Editing a helical minibinder against a molybdopterin synthase sulfur carrier

An arginine on one of the target's strands is the most distinctive residue of this site, which also takes in other arginines, hydrophobic strand residues and an acidic loop. The target is the molybdopterin synthase sulfur carrier subunit from an Actinomycetes bacterium, and the binder is an 87-residue minibinder.

Target sequence: MPTIRIPPILRPEAGNNRQVETGGSTVREALNELVTTYPGLANRIFAGDELPQFLNVFIDGQDVRLFDGLDTAVSPGTTVILLPAVAGGAR

Starting design: SRRALRRRLRRYYGRRFQKFQAKIVRRLRKLTKLREKAVRLKAKSGSKKRKKRLKRLIKRVDRKIDRQFEYYHRGFMKFMRKMAELQ

Co-folded model of the target and the binder:
């Protein structure tokens, strides 16, 4: 099962868990399961059907936006890192 | 002008934060790769003794990951306060 590491700022909405194991074979599927379990995260994890600008998602140290975004593949043993982001960097 | 100066300072502190984030992300990459390997080896092991040792390693790595998250959180909040000052 993929493991999603929860940053401190999101933990109150994630049952105070430091990490959550989920199913799914893509980032989207894993994050959908997380939000299903913890509905308070919905607007922190998704902006419509996209990732919000204030959240970065890393797999293997790389921002998924540089690849397939939410469609990026995950597998058992994959660690998904959620980090708060600065919106847009430079404007 | 004052507006131009604020834009330059926001870019300066933004670049500093990006370097900080990159450092934390590199550390997290190393820790998560070690964790992922330990999980795979634990799943494949037939030895209770080896599984127990790998479980302890995973716990140690998880604690290190958590320390990096706490460090990042403090740096992120400091940066956000600075950006608010420069609005």
């Amino acid at each position: 099962m993929p493991t999603i590491r929860i940053p401190p700022i999101l933990r109150p909405e994630a049952g105070n868990n430091r990490q959550v194991e989920t199913g799914g074979s893509t980032v989207r599927e894993a994050l959908n399961e997380l939000v299903t379990t913890y509905p308070g995260l919905a607007n922190r994890i998704f902006a419509g059907d996209e990732l919000p600008q204030f959240l970065n998602v890393f797999i293997d140290g790389q921002d998924v936006r540089l690849f397939d975004g939410l469609d990026t593949a995950v597998s058992p043993g994959t660690t998904v890192i959620l980090l708060p982001a600065v919106a847009g960097g430079a404007r | 002008s004052r507006r131009a100066l604020r834009r330059r300072l926001r870019r300066y502190y933004g670049r500093r934060f990006q370097k900080f984030q990159a450092k934390i992300v590199r550390r997290l990459r190393k820790l998560t790769k070690l964790r992922e390997k330990a999980v795979r080896l634990k799943a494949k092991s037939g030895s209770k003794k080896r599984k127990k040792r790998l479980k302890r390693l995973i716990k140690r790595v998880d604690r290190k990951i958590d320390r990096q998250f706490e460090y990042y959180h403090r740096g992120f909040m400091k940066f956000m306060r600075k950006m608010a000052e420069l609005q």

The binder's first helix runs past target Phe58, Asp60 and Thr79. Its second offers acidic side chains to target Arg5, Arg11 and Arg18, and aromatic ones to target Pro8 and the stretch from Ile81 to Val86. Every structure and outcome here is computed, not measured. Each variant carries one edit to the parent sequence, meaning the best design so far.

1. Against the parent sequence, H73I is predicted to lose on binding. Binder His73, on the second helix, rests against target Pro8, whereas isoleucine leaves that proline and only grazes Pro84. A flat ring may suit the proline better than a branched side chain does, although contacts also shift along the first helix. His73 stays.

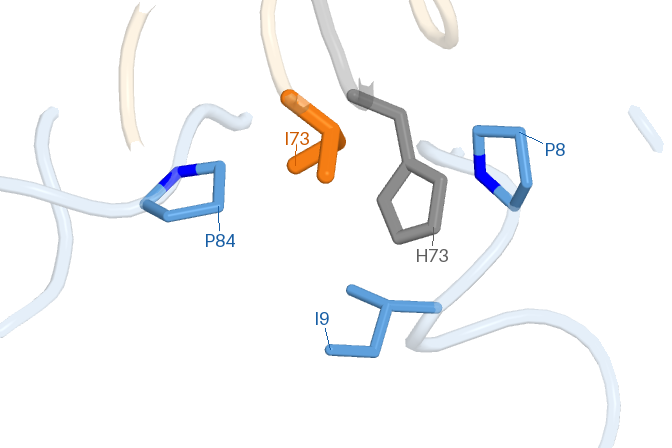
H73I, with the old side chain in gray, the new one in orange, and target Pro8, Ile9 and Pro84 in blue. Only one of the repeated predictions is pictured each time, with dashes for its possible hydrogen bonds; the text counts only contacts that most of the models share.

2. Variant V25Y shows a loss in computed affinity. Binder Val25, on the first helix, fits against target Phe58 and Gly61. Tyrosine keeps Phe58, reaches Leu83 and hydrogen bonds to Asn56, but it gives up Gly61, and binder Arg29 loses its salt bridge to target Asp60. I suspect the larger ring disturbs how the helix sits against that loop. The edit is dropped.

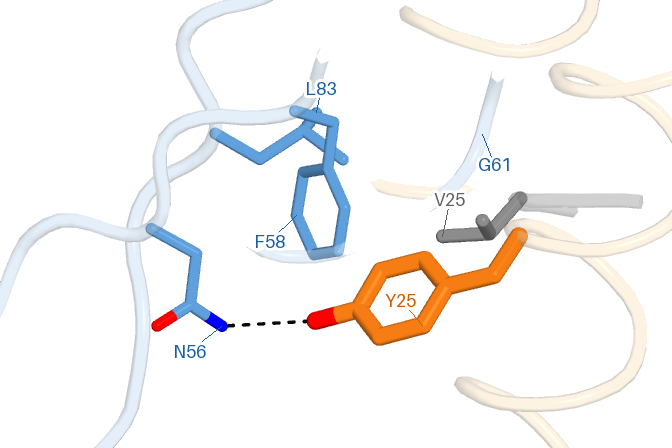
V25Y beside target Asn56, Phe58, Gly61 and Leu83.

3. For variant Y71R, predicted affinity is higher than for the parent sequence. Neither tyrosine nor arginine makes a lasting contact with the target from this second-helix position, so the contacts do not explain the gain. Arg71 is carried forward.

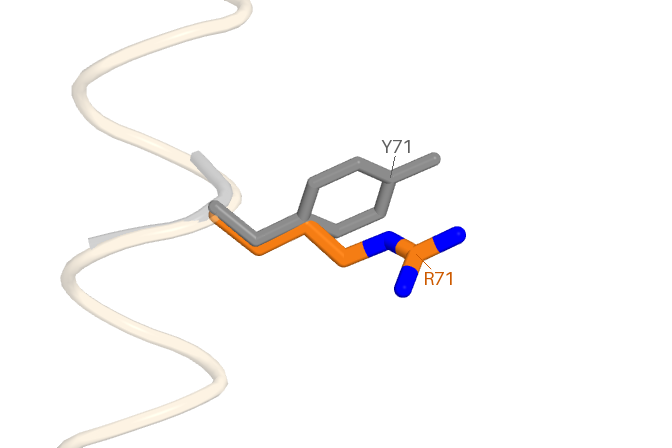
Y71R, with no target residue near enough to be drawn.

4. What R35Y produces in the model is much weaker binding. Binder Arg35, on the first helix, lies close to the like charge of target Arg5. Tyrosine removes that apparent repulsion but only brushes Arg5, Gln19 and Thr79. Meanwhile binder Glu36 leaves target Gly77, and binder Glu70 loses its salt bridge to target Arg11. Those indirect losses may outweigh any local relief, and the edit is discarded.

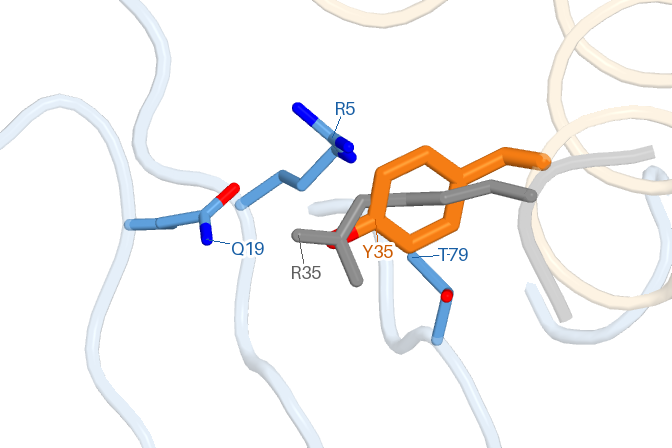
R35Y with target Arg5, Gln19 and Thr79.

5. I'd call R35H a predicted loser for binding the target. Histidine replaces the like-charge pairing with a hydrogen bond to target Arg5, which looks attractive locally. However, binder Glu36 loses both target Gly77 and its hydrogen bond to the Thr79 backbone, and the bridge from binder Glu70 to target Arg11 goes again. The cost plausibly lies in those other contacts. The parent sequence stands.

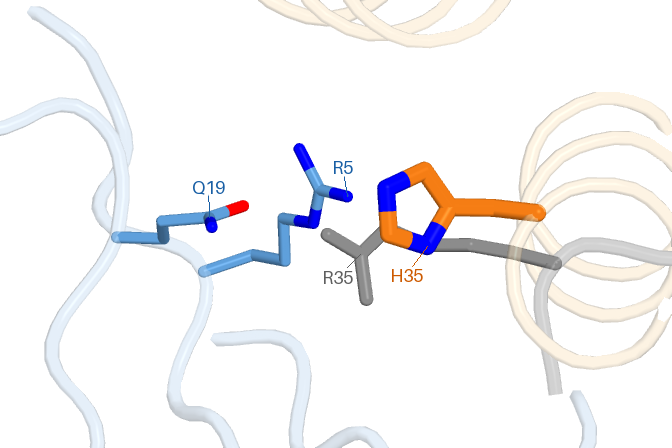
R35H near target Arg5 and Gln19.

6. Engineered into the parent sequence, R29F greatly loosens modelled binding. Binder Arg29, on the first helix, lies over target Asp60 and Gly61, holding the aspartate by a salt bridge and a hydrogen bond to its backbone. Phenylalanine touches a broader patch, from Phe58 through Gly61 to Thr79 and Ile81, but can make neither polar interaction. Binder Lys33 also loses its bridge to Asp60. Extra packing seems a poor exchange for charge pairing at this loop, and Arg29 stays.

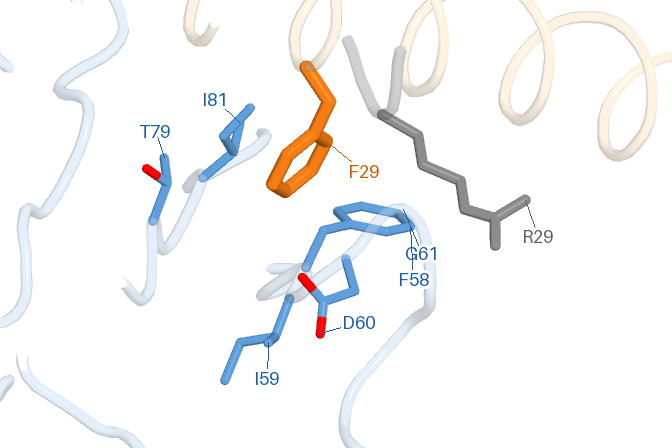
R29F among target Phe58, Ile59, Asp60, Gly61, Thr79 and Ile81.

7. Against the parent sequence, Y72M is expected to lose heavily on binding. Binder Tyr72, on the second helix, covers target Leu83 and Pro84 and hydrogen bonds to the Pro84 backbone. Methionine keeps only Leu83, while binder Glu70 and His73 let go of target Arg11 and Pro8, respectively. My reading is that a broad, rigid ring seats this helix in a way that a flexible chain cannot. Tyr72 is kept.

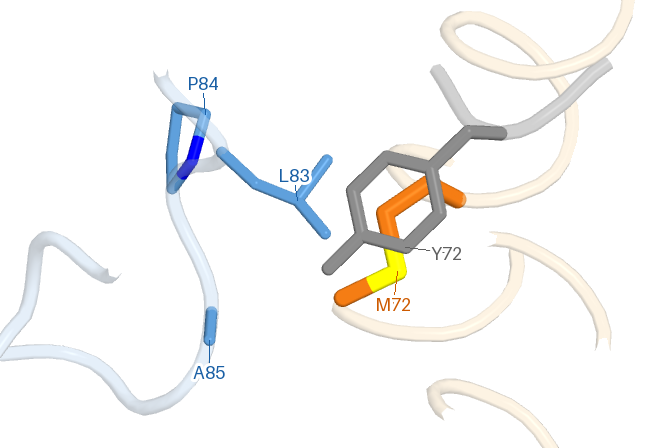
Y72M alongside target Leu83, Pro84 and Ala85.

8. Variant D62L shows a large loss in predicted affinity. Binder Asp62, on the second helix, forms a salt bridge with target Arg5. With leucine there, the binder cannot be placed reliably on the target, so there are no new contacts to interpret. Taking a charge partner away from Arg5 is the likely cause. The edit is dropped.

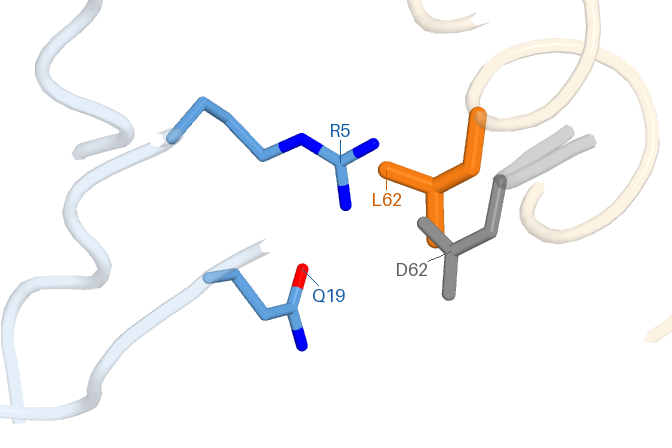
D62L with target Arg5 and Gln19.

9. For variant E70K, computed affinity is far lower than for the parent sequence. Binder Glu70, on the second helix, pairs with target Arg11, while lysine finds no stable partner. The reversal removes a salt bridge and puts positive charge toward an arginine-rich surface, and either could contribute. Glu70 remains.

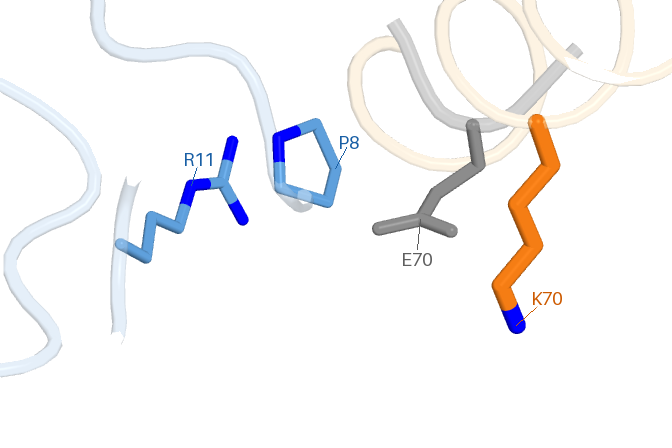
E70K near target Pro8 and Arg11.

10. What R35E produces is much weaker predicted binding. One might expect glutamate to turn the like-charge pairing of binder Arg35 and target Arg5 into a salt bridge, but the model settles on no dependable arrangement of the complex. The contacts therefore offer no explanation, and a nearby opposite charge is evidently no guarantee of a gain. The parent sequence is unchanged.

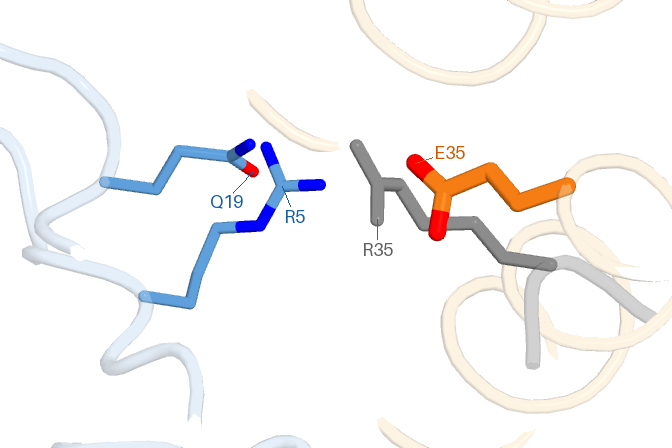
R35E beside target Arg5 and Gln19.

11. I'd call F79V a winner for modelled binding. Binder Phe79, late in the second helix, leans on target Val86, which the smaller valine hardly reaches. Elsewhere, binder Gln21 gains packing against target Phe58, and binder His73 against target Ile9. Trimming the side chain may let both helices settle more snugly. Val79 joins Arg71 in the parent sequence.

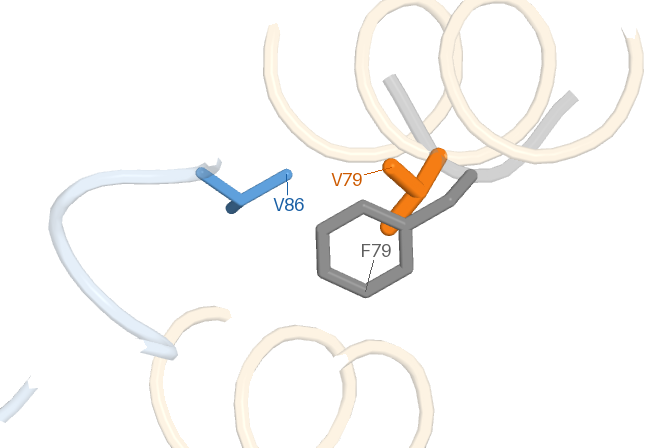
F79V next to target Val86.

12. Engineered into the parent sequence, Y72W roughly preserves predicted binding. Tryptophan covers target Leu83 and Pro84 as binder Tyr72 does, though without the backbone hydrogen bond. Elsewhere, binder Gln21 loses its contacts and binder Val39 picks up target Gly77. Taken with the methionine variant, this suggests that aromatic packing across Leu83 and Pro84 matters more than the hydroxyl. With no clear gain, Tyr72 stays.

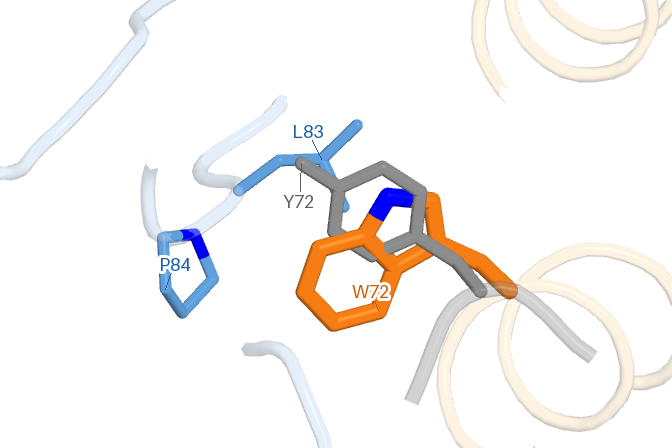
Y72W with target Leu83 and Pro84.

13. Against the parent sequence, E36D is predicted to roughly tie on binding. Binder Glu36, on the first helix, touches target Gly77 and hydrogen bonds to both the backbone and side chain of Thr79. The shorter aspartate keeps all of this and adds Thr78, but sits near the like charge of target Asp60. The retained hydrogen bonds may account for the tie. The edit is not adopted.

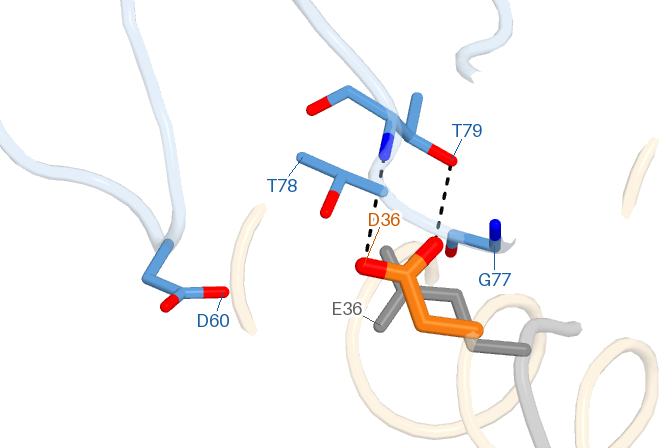
E36D among target Asp60, Gly77, Thr78 and Thr79.

14. Variant F69L shows essentially no change in computed affinity. Binder Phe69 sits centrally on the second helix, against target Arg5, Pro7, Pro8, Ile81 and Leu83. Leucine makes only glancing contacts with this patch, but binder Thr32 gains target Ile81 and binder Val39 gains target Gly77, which may compensate. So even a well-packed residue can be replaceable. The parent sequence keeps Phe69.

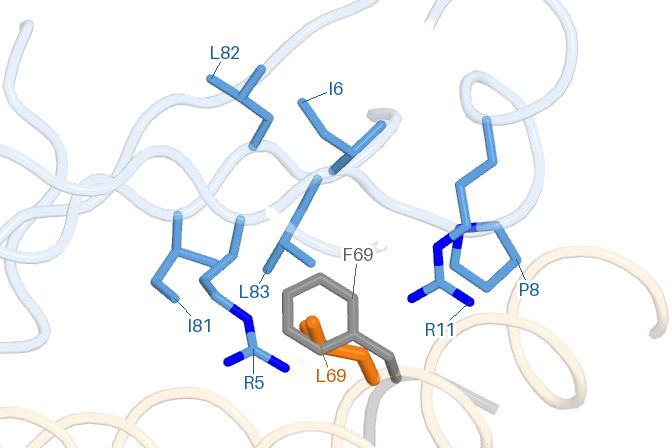
F69L with target residues including Arg5, Pro8, Arg11, Ile81 and Leu83.

15. For variant R35K, predicted affinity is similar to that of the parent sequence. Like binder Arg35, lysine holds a positive charge near target Arg5, and it adds a hydrogen bond to target Gln19. The rest of the interface is undisturbed, as suits a conservative exchange, and the new bond brings no evident benefit. Arg35 stays.

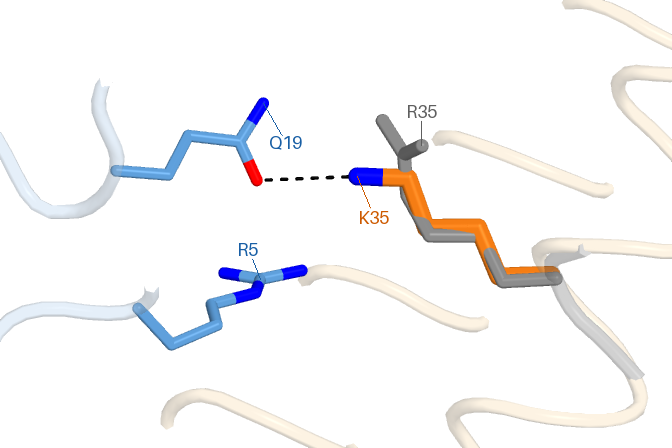
R35K near target Arg5 and Gln19.

16. What K33E produces in the model is weaker binding. Binder Lys33, a helical turn from Arg29, shares its salt-bridge partner, target Asp60. Glutamate makes no persistent contact, and Arg29 loses its hydrogen bond to the Asp60 backbone. A new contact from binder Met80 to target Val86 apparently does not make up for this, which again suggests that the loop prefers positive partners. The edit is discarded.

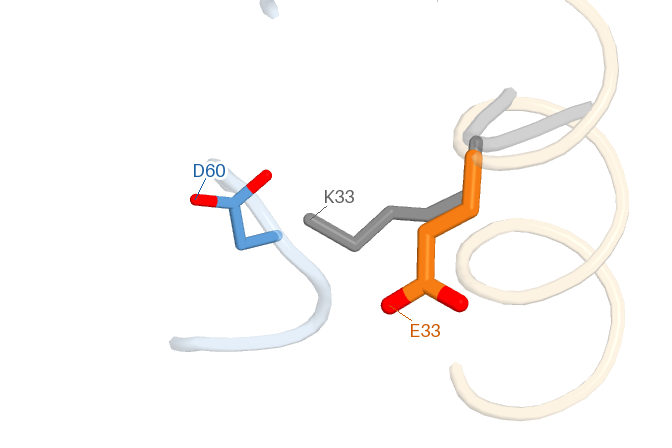
K33E beside target Asp60.

17. I'd call R35W neutral for predicted binding. Tryptophan trades the like-charge pairing of binder Arg35 and target Arg5 for packing against target Thr3, and binder Asp66 gains a salt bridge to target Arg11. Position 35 thus seems not to require positive charge, and neither size nor aromaticity sorts its outcomes. The tolerated residues both leave the other contacts intact, though both are also tested with Val79 present. The edit is not carried forward.

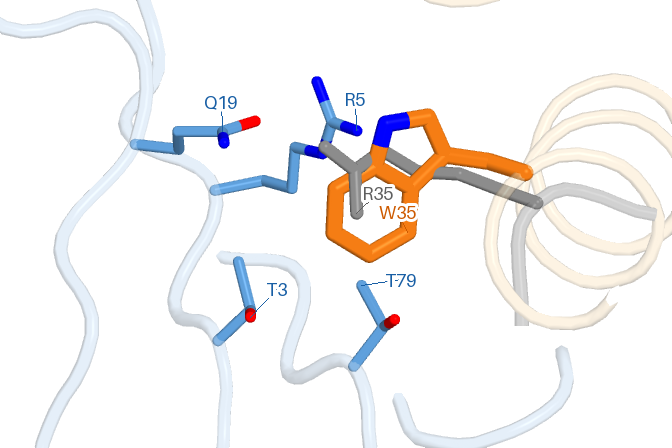
R35W with target Thr3, Arg5, Gln19 and Thr79.

18. Engineered into the parent sequence, Q18N leaves modelled binding about the same. Binder Gln18, on the first helix, has no regular contact with the target, and asparagine only skims Gly89 near the target's C terminus. Shortening an amide side chain at the periphery presumably changes little. Gln18 is kept.

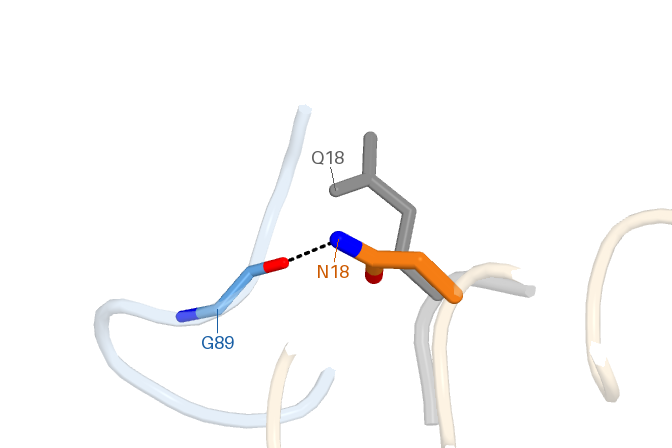
Q18N near target Gly89.

The best design overall carries Y71R and F79V. It is predicted to bind far better than the starting design, and its interface is modelled with confidence.

Final design: SRRALRRRLRRYYGRRFQKFQAKIVRRLRKLTKLREKAVRLKAKSGSKKRKKRLKRLIKRVDRKIDRQFERYHRGFMKVMRKMAELQ

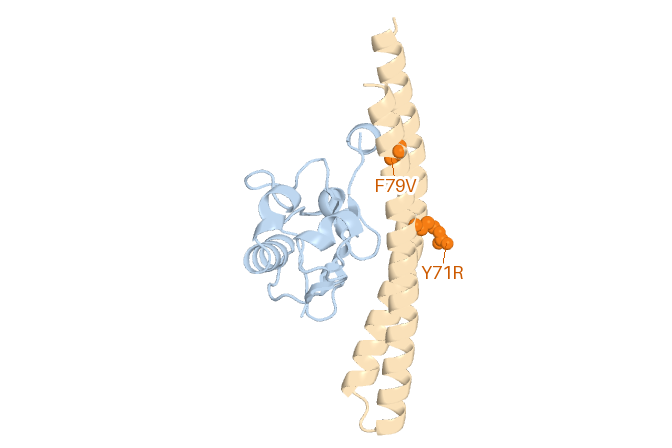
The final complex, with the target in pale blue, the binder in pale orange, and the side chains changed by Y71R and F79V as orange spheres.

The predictions favor a binder that matches the charges on both sides of the site. On the second helix, they want acids at positions 62 and 70, facing target Arg5 and Arg11; binder Asp66, never edited, also pairs with target Arg5 and Arg18. On the first helix, they want basic side chains at 29 and 33 for target Asp60, and accept either acid at 36 to hydrogen bond with target Thr79.

For packing, they favor compact valine over tyrosine at binder position 25, against target Phe58 and Gly61, and an aromatic ring at 72, across target Leu83 and Pro84. Histidine is preferred to isoleucine at 73, beside target Pro8, while 69 takes phenylalanine or leucine. Valine outdoes phenylalanine at binder position 79, and arginine outdoes tyrosine at 71 for no visible reason.

The changes they disfavor are reversing a paired charge, trading a salt bridge for a hydrophobic side chain, and giving up the ring at 72. At binder position 35, they accept arginine, lysine or tryptophan and reject tyrosine, histidine and glutamate, so removing the apparent charge clash with target Arg5 brings no predicted gain.